The site on this target, a histidine phosphotransferase from Phyllobacterium, posed a problem of fitting greasy surfaces together between charged edges. Its helices presented leucine, phenylalanine and methionine side chains beside a low stretch of glycine, alanine and serine, with arginines and a lysine alongside. A binder had to cover both kinds of surface while accommodating those polar neighbours.

Target sequence: MEDKLNELRQRFLERCGTNLPLLRAGYSIGEGAAVDEQADFLRLIHSLAGSGGMFGFPAISNAAMELETVLQENGGQTNEDMVKTLLDGLIAAMNDALETRQDVGKS

Starting 80-residue minibinder: SKLKRKTARAFKFFARAVDDPNAEKLAEESIEFLNAGDKEGLLKKLDEIEKVKGKNDPDIRLMIELLRFFVKAYFPEISN

A model of the two together, with the target as the first chain:
Amino acid sequence: MEDKLNELRQRFLERCGTNLPLLRAGYSIGEGAAVDEQADFLRLIHSLAGSGGMFGFPAISNAAMELETVLQENGGQTNEDMVKTLLDGLIAAMNDALETRQDVGKS
Amino acid sequence: SKLKRKTARAFKFFARAVDDPNAEKLAEESIEFLNAGDKEGLLKKLDEIEKVKGKNDPDIRLMIELLRFFVKAYFPEISN
């Protein structure tokens, strides 16, 4: 039972690594990014807001929820500096989760 | 009950992640399915959502796999 849960969590972290470049593209979204890329970015933020909590990574979920809230307020006409700061926080949370996976394996 | 709370919470997070009315309704009803012992009902609803939302979305498919794990762990007697 615990082994299956850990397997699913590791697969979630693999998806995080795969999706990290799309998050980084979020820095360019206010600078004329393609409509499809913008939609994929927003969908990923929605997904992480839930999936982080599902898989036991609340820092990811919380950071995604804060970013999502800011992006949705006032039709997305929020301070771009705040959006970039919250995106930094989300990327840091994902990197921390990925590094923790590596550290668990080194003991 | 700790497993029931984890399972119900997972459904609520799933509804937030998918942003789909059927996922939201399932999250609201999940406790009732668990209380009623309706394992097949939960799994059937997950299958229906997967056909619509998970076909081209590996992240949604992985979330559904986790939900199936929690449902199966909650009702282990079905393995007979």

The starting design met the target with its first and fourth helices. All structures and binding outcomes here were computed, with no experimental measurement behind them.

## Mutant 1: Phe13→Leu

Note on Phe13→Leu: predicted binding went up. In the binder's first helix, Phe13 had rested on target Gly50, Gly53 and Met54. Leucine kept Gly53 and Met54 but gave up Gly50. Glycines leave the helix backbone exposed, and a smaller aliphatic group may have settled against it more easily than a rigid ring. This mutant became the running best.

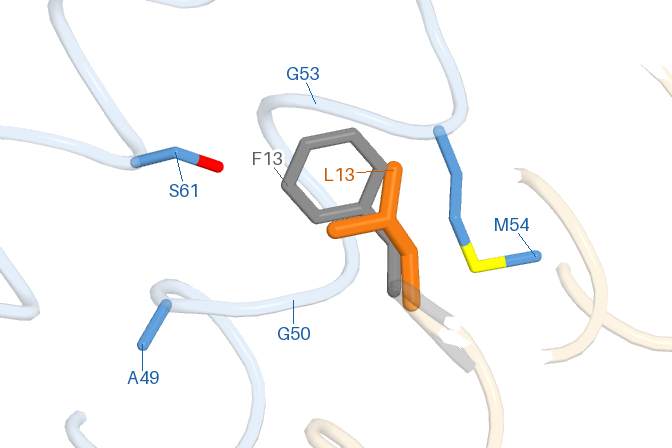
Phe13→Leu near target Gly50, Gly53 and Met54, with the old side chain gray, the new one orange and target residues blue. These views use one predicted model apiece and draw its polar contacts as dashes; the text follows the consensus of the predictions, so the two can differ.

## Mutant 2: Leu62→Trp + Phe69→Arg

Judged against the running best, Leu62→Trp + Phe69→Arg conferred greatly diminished predicted binding. On the binder's fourth helix, Leu62 had touched target Arg11, Phe12 and Phe55, while Phe69 had covered target Met1, Lys4, Leu5 and Leu8. The mutant could not be placed reliably, so its contacts were unknown. Crowding by tryptophan or a charge on a largely nonpolar patch could have been responsible. The pair was dropped.

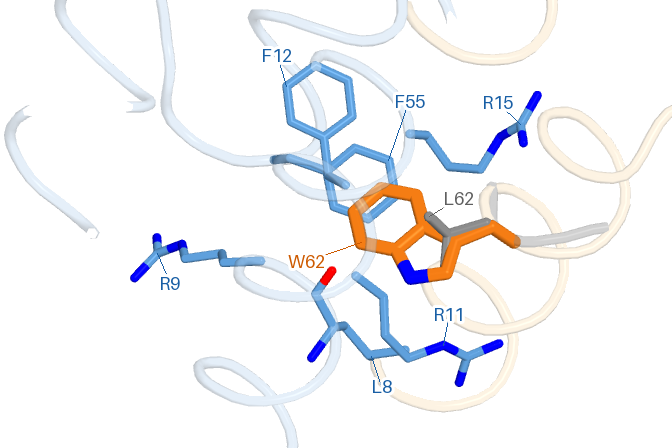
Leu62→Trp, laid onto the earlier design's pose, near target Arg11, Phe12 and Phe55.

## Mutant 3: Lys53→Leu

Status of Lys53→Leu: predicted affinity was retained from the running best. This position, in the binder's third helix, made no lasting contact with the target as either residue. Removing its charge brought no evident benefit, and lysine stayed.

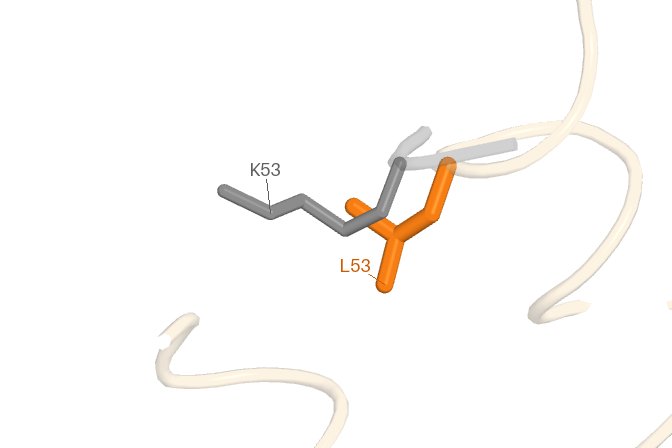
Lys53→Leu, with no target residue close enough to draw.

## Mutant 4: Leu66→Ile

With Leu66→Ile, predicted binding came out about equal to the running best. Leu66, in the binder's fourth helix, had nestled against target Leu8, Met54 and Phe55. Isoleucine kept these and also reached target Leu5. The patch apparently accepted either shape, and the mutation was not adopted.

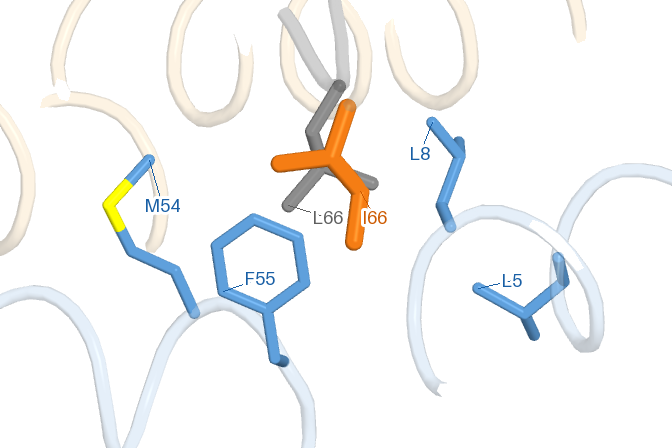
Leu66→Ile among target Leu5, Leu8, Met54 and Phe55.

## Mutant 5: Phe14→Val

Note on Phe14→Val: predicted binding went down. Both side chains touched target Met54 from the binder's first helix. With valine, however, binder Leu13 lost target Gly53, and binder Arg16 lost target Ala49 and Gly50. The large ring may have helped position the whole helix, so that shrinking it disturbed its neighbours. Phe14 was kept.

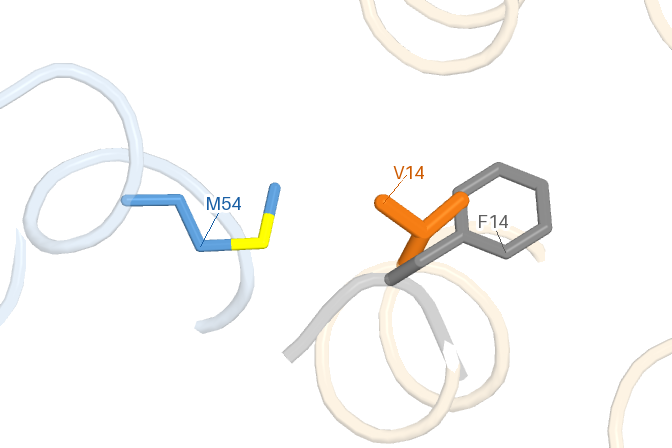
Phe14→Val beside target Met54.

## Mutant 6: Leu62→Met

Judged against the running best, Leu62→Met conferred diminished predicted binding. Methionine preserved leucine's contacts with target Arg11, Phe12 and Phe55 and extended to target Arg15. Meanwhile, binder Pro58 came away from that arginine, and binder Asp59 lost its hydrogen bond to target Asn19. The longer side chain may have disrupted this edge of the interface, and it was discarded.

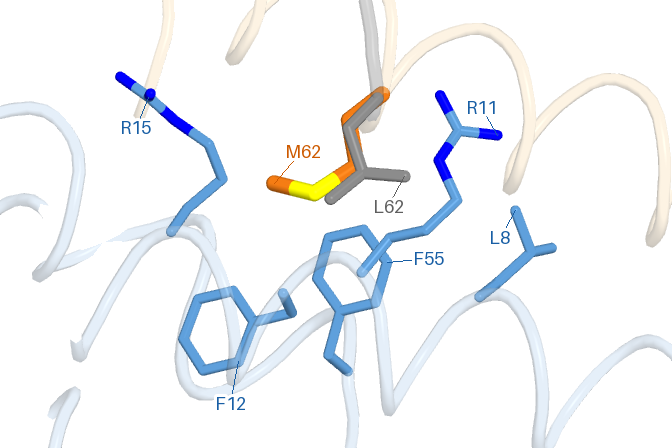
Leu62→Met near target Arg11, Phe12, Arg15 and Phe55.

## Mutant 7: Leu62→Ile

Status of Leu62→Ile: modelled affinity was retained from the running best. Isoleucine touched the same target residues as leucine, Arg11, Phe12 and Phe55. The salt bridge from binder Glu65 to target Arg11 disappeared at no evident net cost. A compact, branched hydrocarbon seemed to suit this spot, and leucine remained.

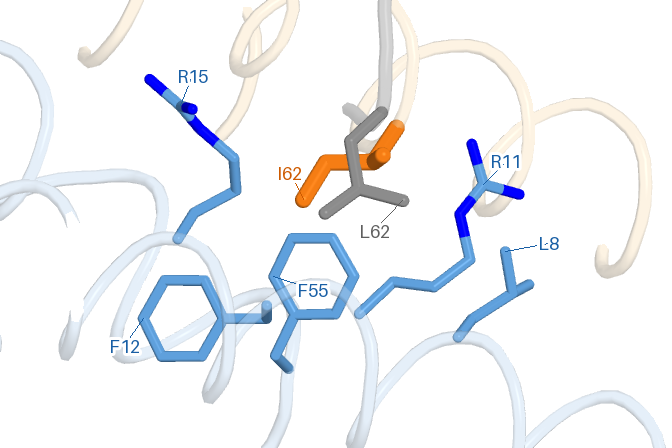
Leu62→Ile near target Arg11, Phe12 and Phe55.

## Mutant 8: Ala17→Gln

With Ala17→Gln, predicted binding came out far weaker than for the running best. Ala17, in the binder's first helix, had sat against target Ser47 and Gly50. Glutamine formed hydrogen bonds with Ser47, including its backbone, but lost Gly50. Binder Arg16 also separated from target Ala49, Gly50 and Met65. The larger residue probably propped the helices apart, costing more than the hydrogen bonds repaid. Alanine was kept.

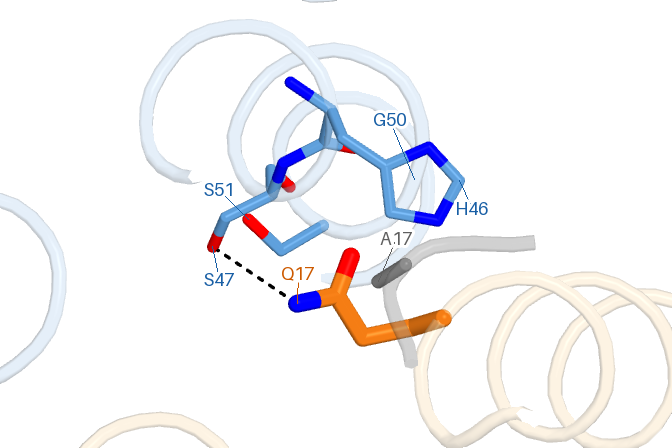
Ala17→Gln near target His46, Ser47, Gly50 and Ser51.

## Mutant 9: Leu66→Met

Note on Leu66→Met: predicted binding stayed put. Like isoleucine, methionine added target Leu5 to the existing contacts with Leu8, Met54 and Phe55. Binder Glu65 lost its salt bridge to target Arg11. Position 66 again appeared tolerant of similarly sized nonpolar residues, and leucine was left in place.

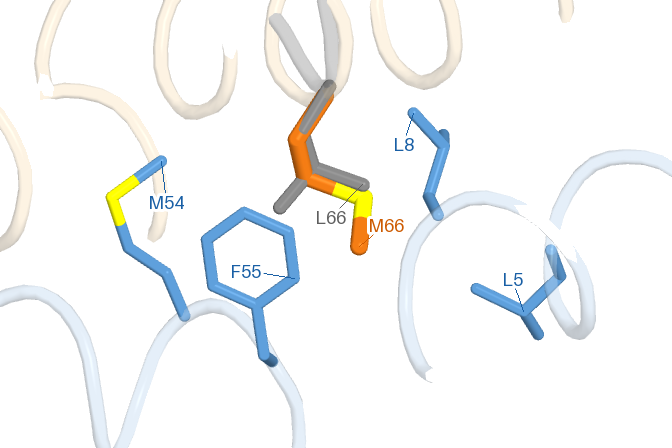
Leu66→Met among target Leu5, Leu8, Met54 and Phe55.

## Mutant 10: Lys53→Tyr

Judged against the running best, Lys53→Tyr conferred improved predicted binding. Neither residue engaged the target persistently, and a backbone hydrogen bond from binder Arg16 to target His46 was lost, so the contacts did not explain the gain. Since leucine had been neutral here, charge removal alone was an unlikely cause; tyrosine may have acted through the binder's own fold. This mutant became the running best.

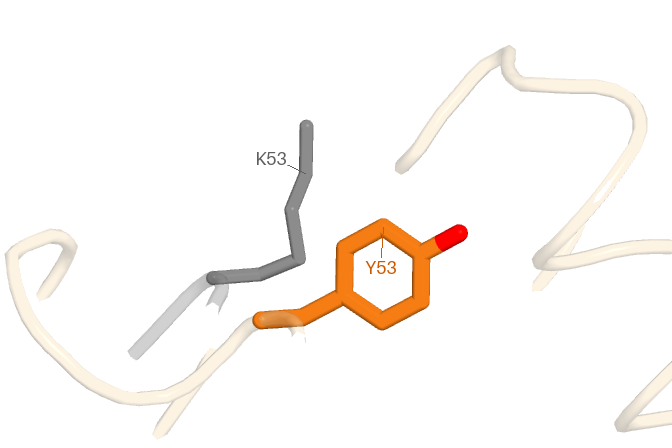
Lys53→Tyr, with no target residue within drawing distance.

## Mutant 11: Lys55→Pro

Status of Lys55→Pro: computed affinity was retained from the running best. The position lay in a binder loop and stayed clear of the target before and after. The loop apparently tolerated proline's restricted backbone, although binder Ala73 lost touch with target Met1. The mutation was not carried forward.

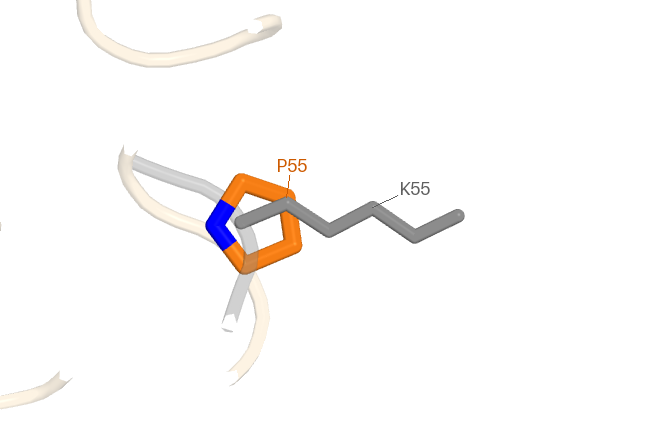
Lys55→Pro, with no target residue near enough to show.

## Mutant 12: Phe33→Leu

With Phe33→Leu, predicted binding came out about equal to the running best. Neither side chain reached the target consistently from the binder's second helix. The ring seemed unimportant to the modelled interaction, but replacing it offered no advantage, so Phe33 stayed.

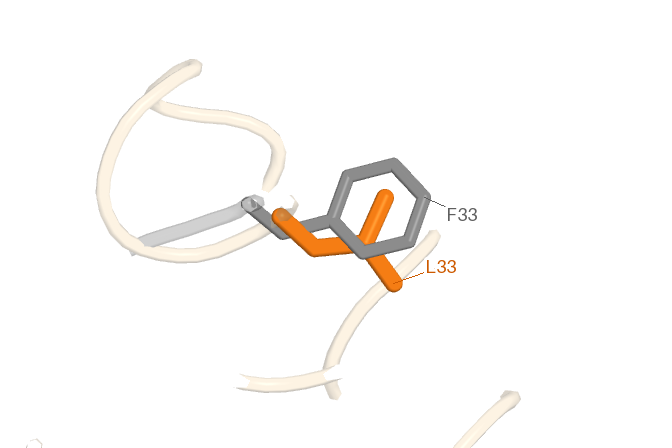
Phe33→Leu, with no target residue close enough to draw.

## Mutant 13: Ala10→Met + Pro76→Ala

Note on Ala10→Met + Pro76→Ala: predicted binding went up. In the binder's first helix, Ala10 had only grazed target Met54, whereas methionine lay properly against it. Position 76, in the binder's fourth helix, had no lasting target contact either way. Extra nonpolar burial could have helped, as could replacing a helical proline, but neither mutation was tested alone. Both entered the running best.

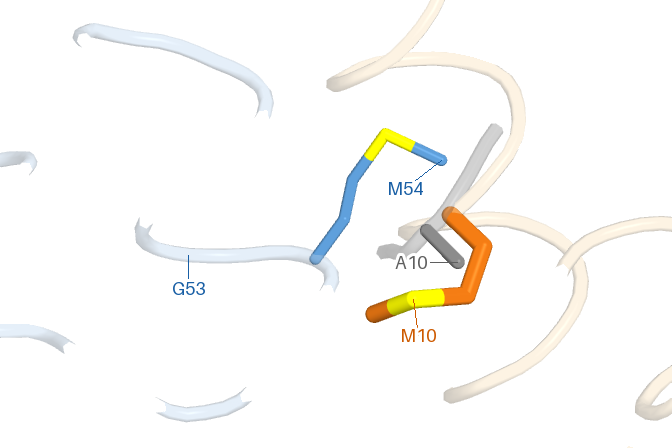
Ala10→Met beside target Gly53 and Met54.

## Mutant 14: Leu62→Ser + Phe69→Leu

Judged against the running best, Leu62→Ser + Phe69→Leu conferred diminished predicted binding. Serine exchanged leucine's packing against target Arg11, Phe12 and Phe55 for a hydrogen bond to Arg11. Leu69 still touched target Met1, Lys4 and Leu5, but no longer Leu8.

Elsewhere, binder Arg16 gained target Gly50, and binder Glu65 formed a salt bridge with target Lys4. Binder Pro58 and Asp59 lost their respective links to target Arg15 and Asn19, as they had with Leu62→Met. The new contacts apparently could not offset the losses, though the blame could not be divided between the mutations. Both were dropped.

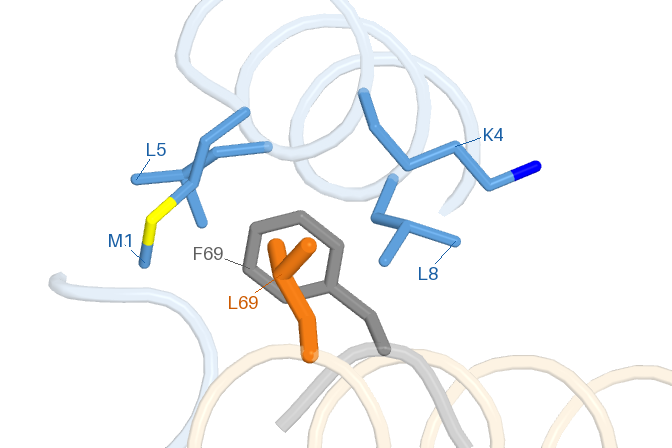
Phe69→Leu near target Met1, Lys4, Leu5 and Leu8.

## Mutant 15: Phe14→Val

Status of Phe14→Val, now in the binder carrying Met10, Tyr53 and Ala76: predicted affinity was greatly diminished versus the running best. Valine again kept contact with target Met54. Binder Leu13 lost target Gly53, binder Arg16 lost target Met65, and binder Ala17 lost target Ser47. This repeated loosening supported the inference that the ring helped seat the first helix. Phe14 stayed.

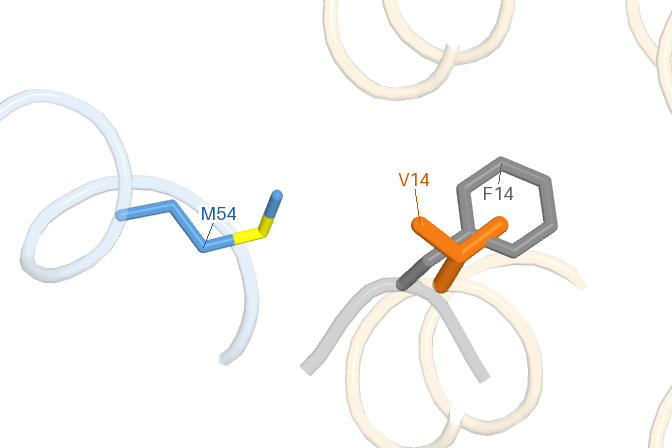
Phe14→Val next to target Met54.

## Mutant 16: Leu13→Met + Arg16→Leu

With Leu13→Met + Arg16→Leu, predicted binding came out weaker than for the running best. Met13 kept leucine's contacts with target Gly53 and Met54. Binder Arg16 had leaned on target Met65 and formed a salt bridge with target Glu68; leucine made only a backbone hydrogen bond to target His46. Binder Asp59 also packed less closely against target Arg15. Losing arginine's reach and charge was a plausible cause, but the mutations were not separated, and neither was kept.

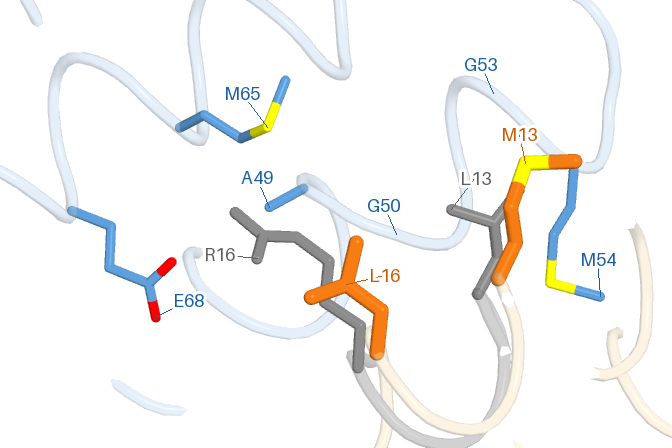
Leu13→Met + Arg16→Leu near target Gly53, Met54, Met65 and Glu68.

## What the target asked of a binder

The overall best was mutant 13, carrying Ala10→Met + Phe13→Leu + Lys53→Tyr + Pro76→Ala. Its interface was confidently modelled, and its predicted binding was far better than that of the starting design.

Final sequence: SKLKRKTARMFKLFARAVDDPNAEKLAEESIEFLNAGDKEGLLKKLDEIEKVYGKNDPDIRLMIELLRFFVKAYFAEISN

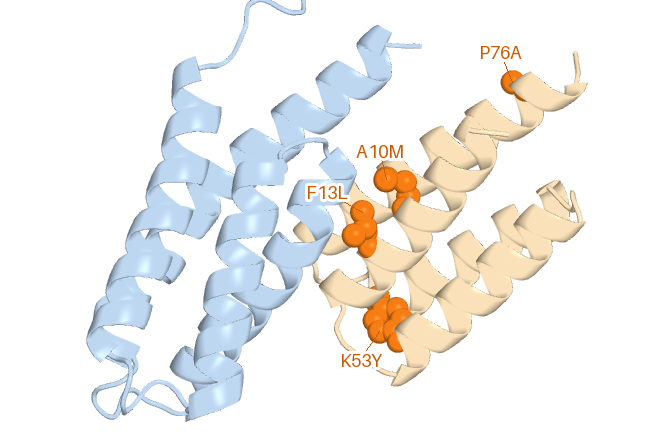
The whole final complex, with the target pale blue, the binder pale orange and side chains that differ from the start as orange spheres.

The predictions favored a nonpolar collar around target Met54, formed by binder Met10, Leu13, Phe14, Met63, Leu66 and Leu67. Position 13 did better with leucine than phenylalanine, whereas position 14 preferred phenylalanine to valine. Binder position 17 called for a small residue against target Ser47 and Gly50.

On the binder's fourth helix, the predictions favored leucine or isoleucine at 62, against target Phe12 and Phe55, and accepted leucine, isoleucine or methionine at 66. Phe69 covered target Leu5 and Leu8, although it was never varied alone. At the edges, the best design paired binder Arg16 with target Glu68, and binder Asp59 with target Arg15 and Asn19; the salt bridge from binder Glu65 to target Arg11 appeared more dispensable. Away from the interface, binder Tyr53 was favored for reasons that remained unclear.

The changes to avoid, by these predictions, were shrinking binder position 14, lengthening 17 or 62, and trading close nonpolar packing for a new hydrogen bond.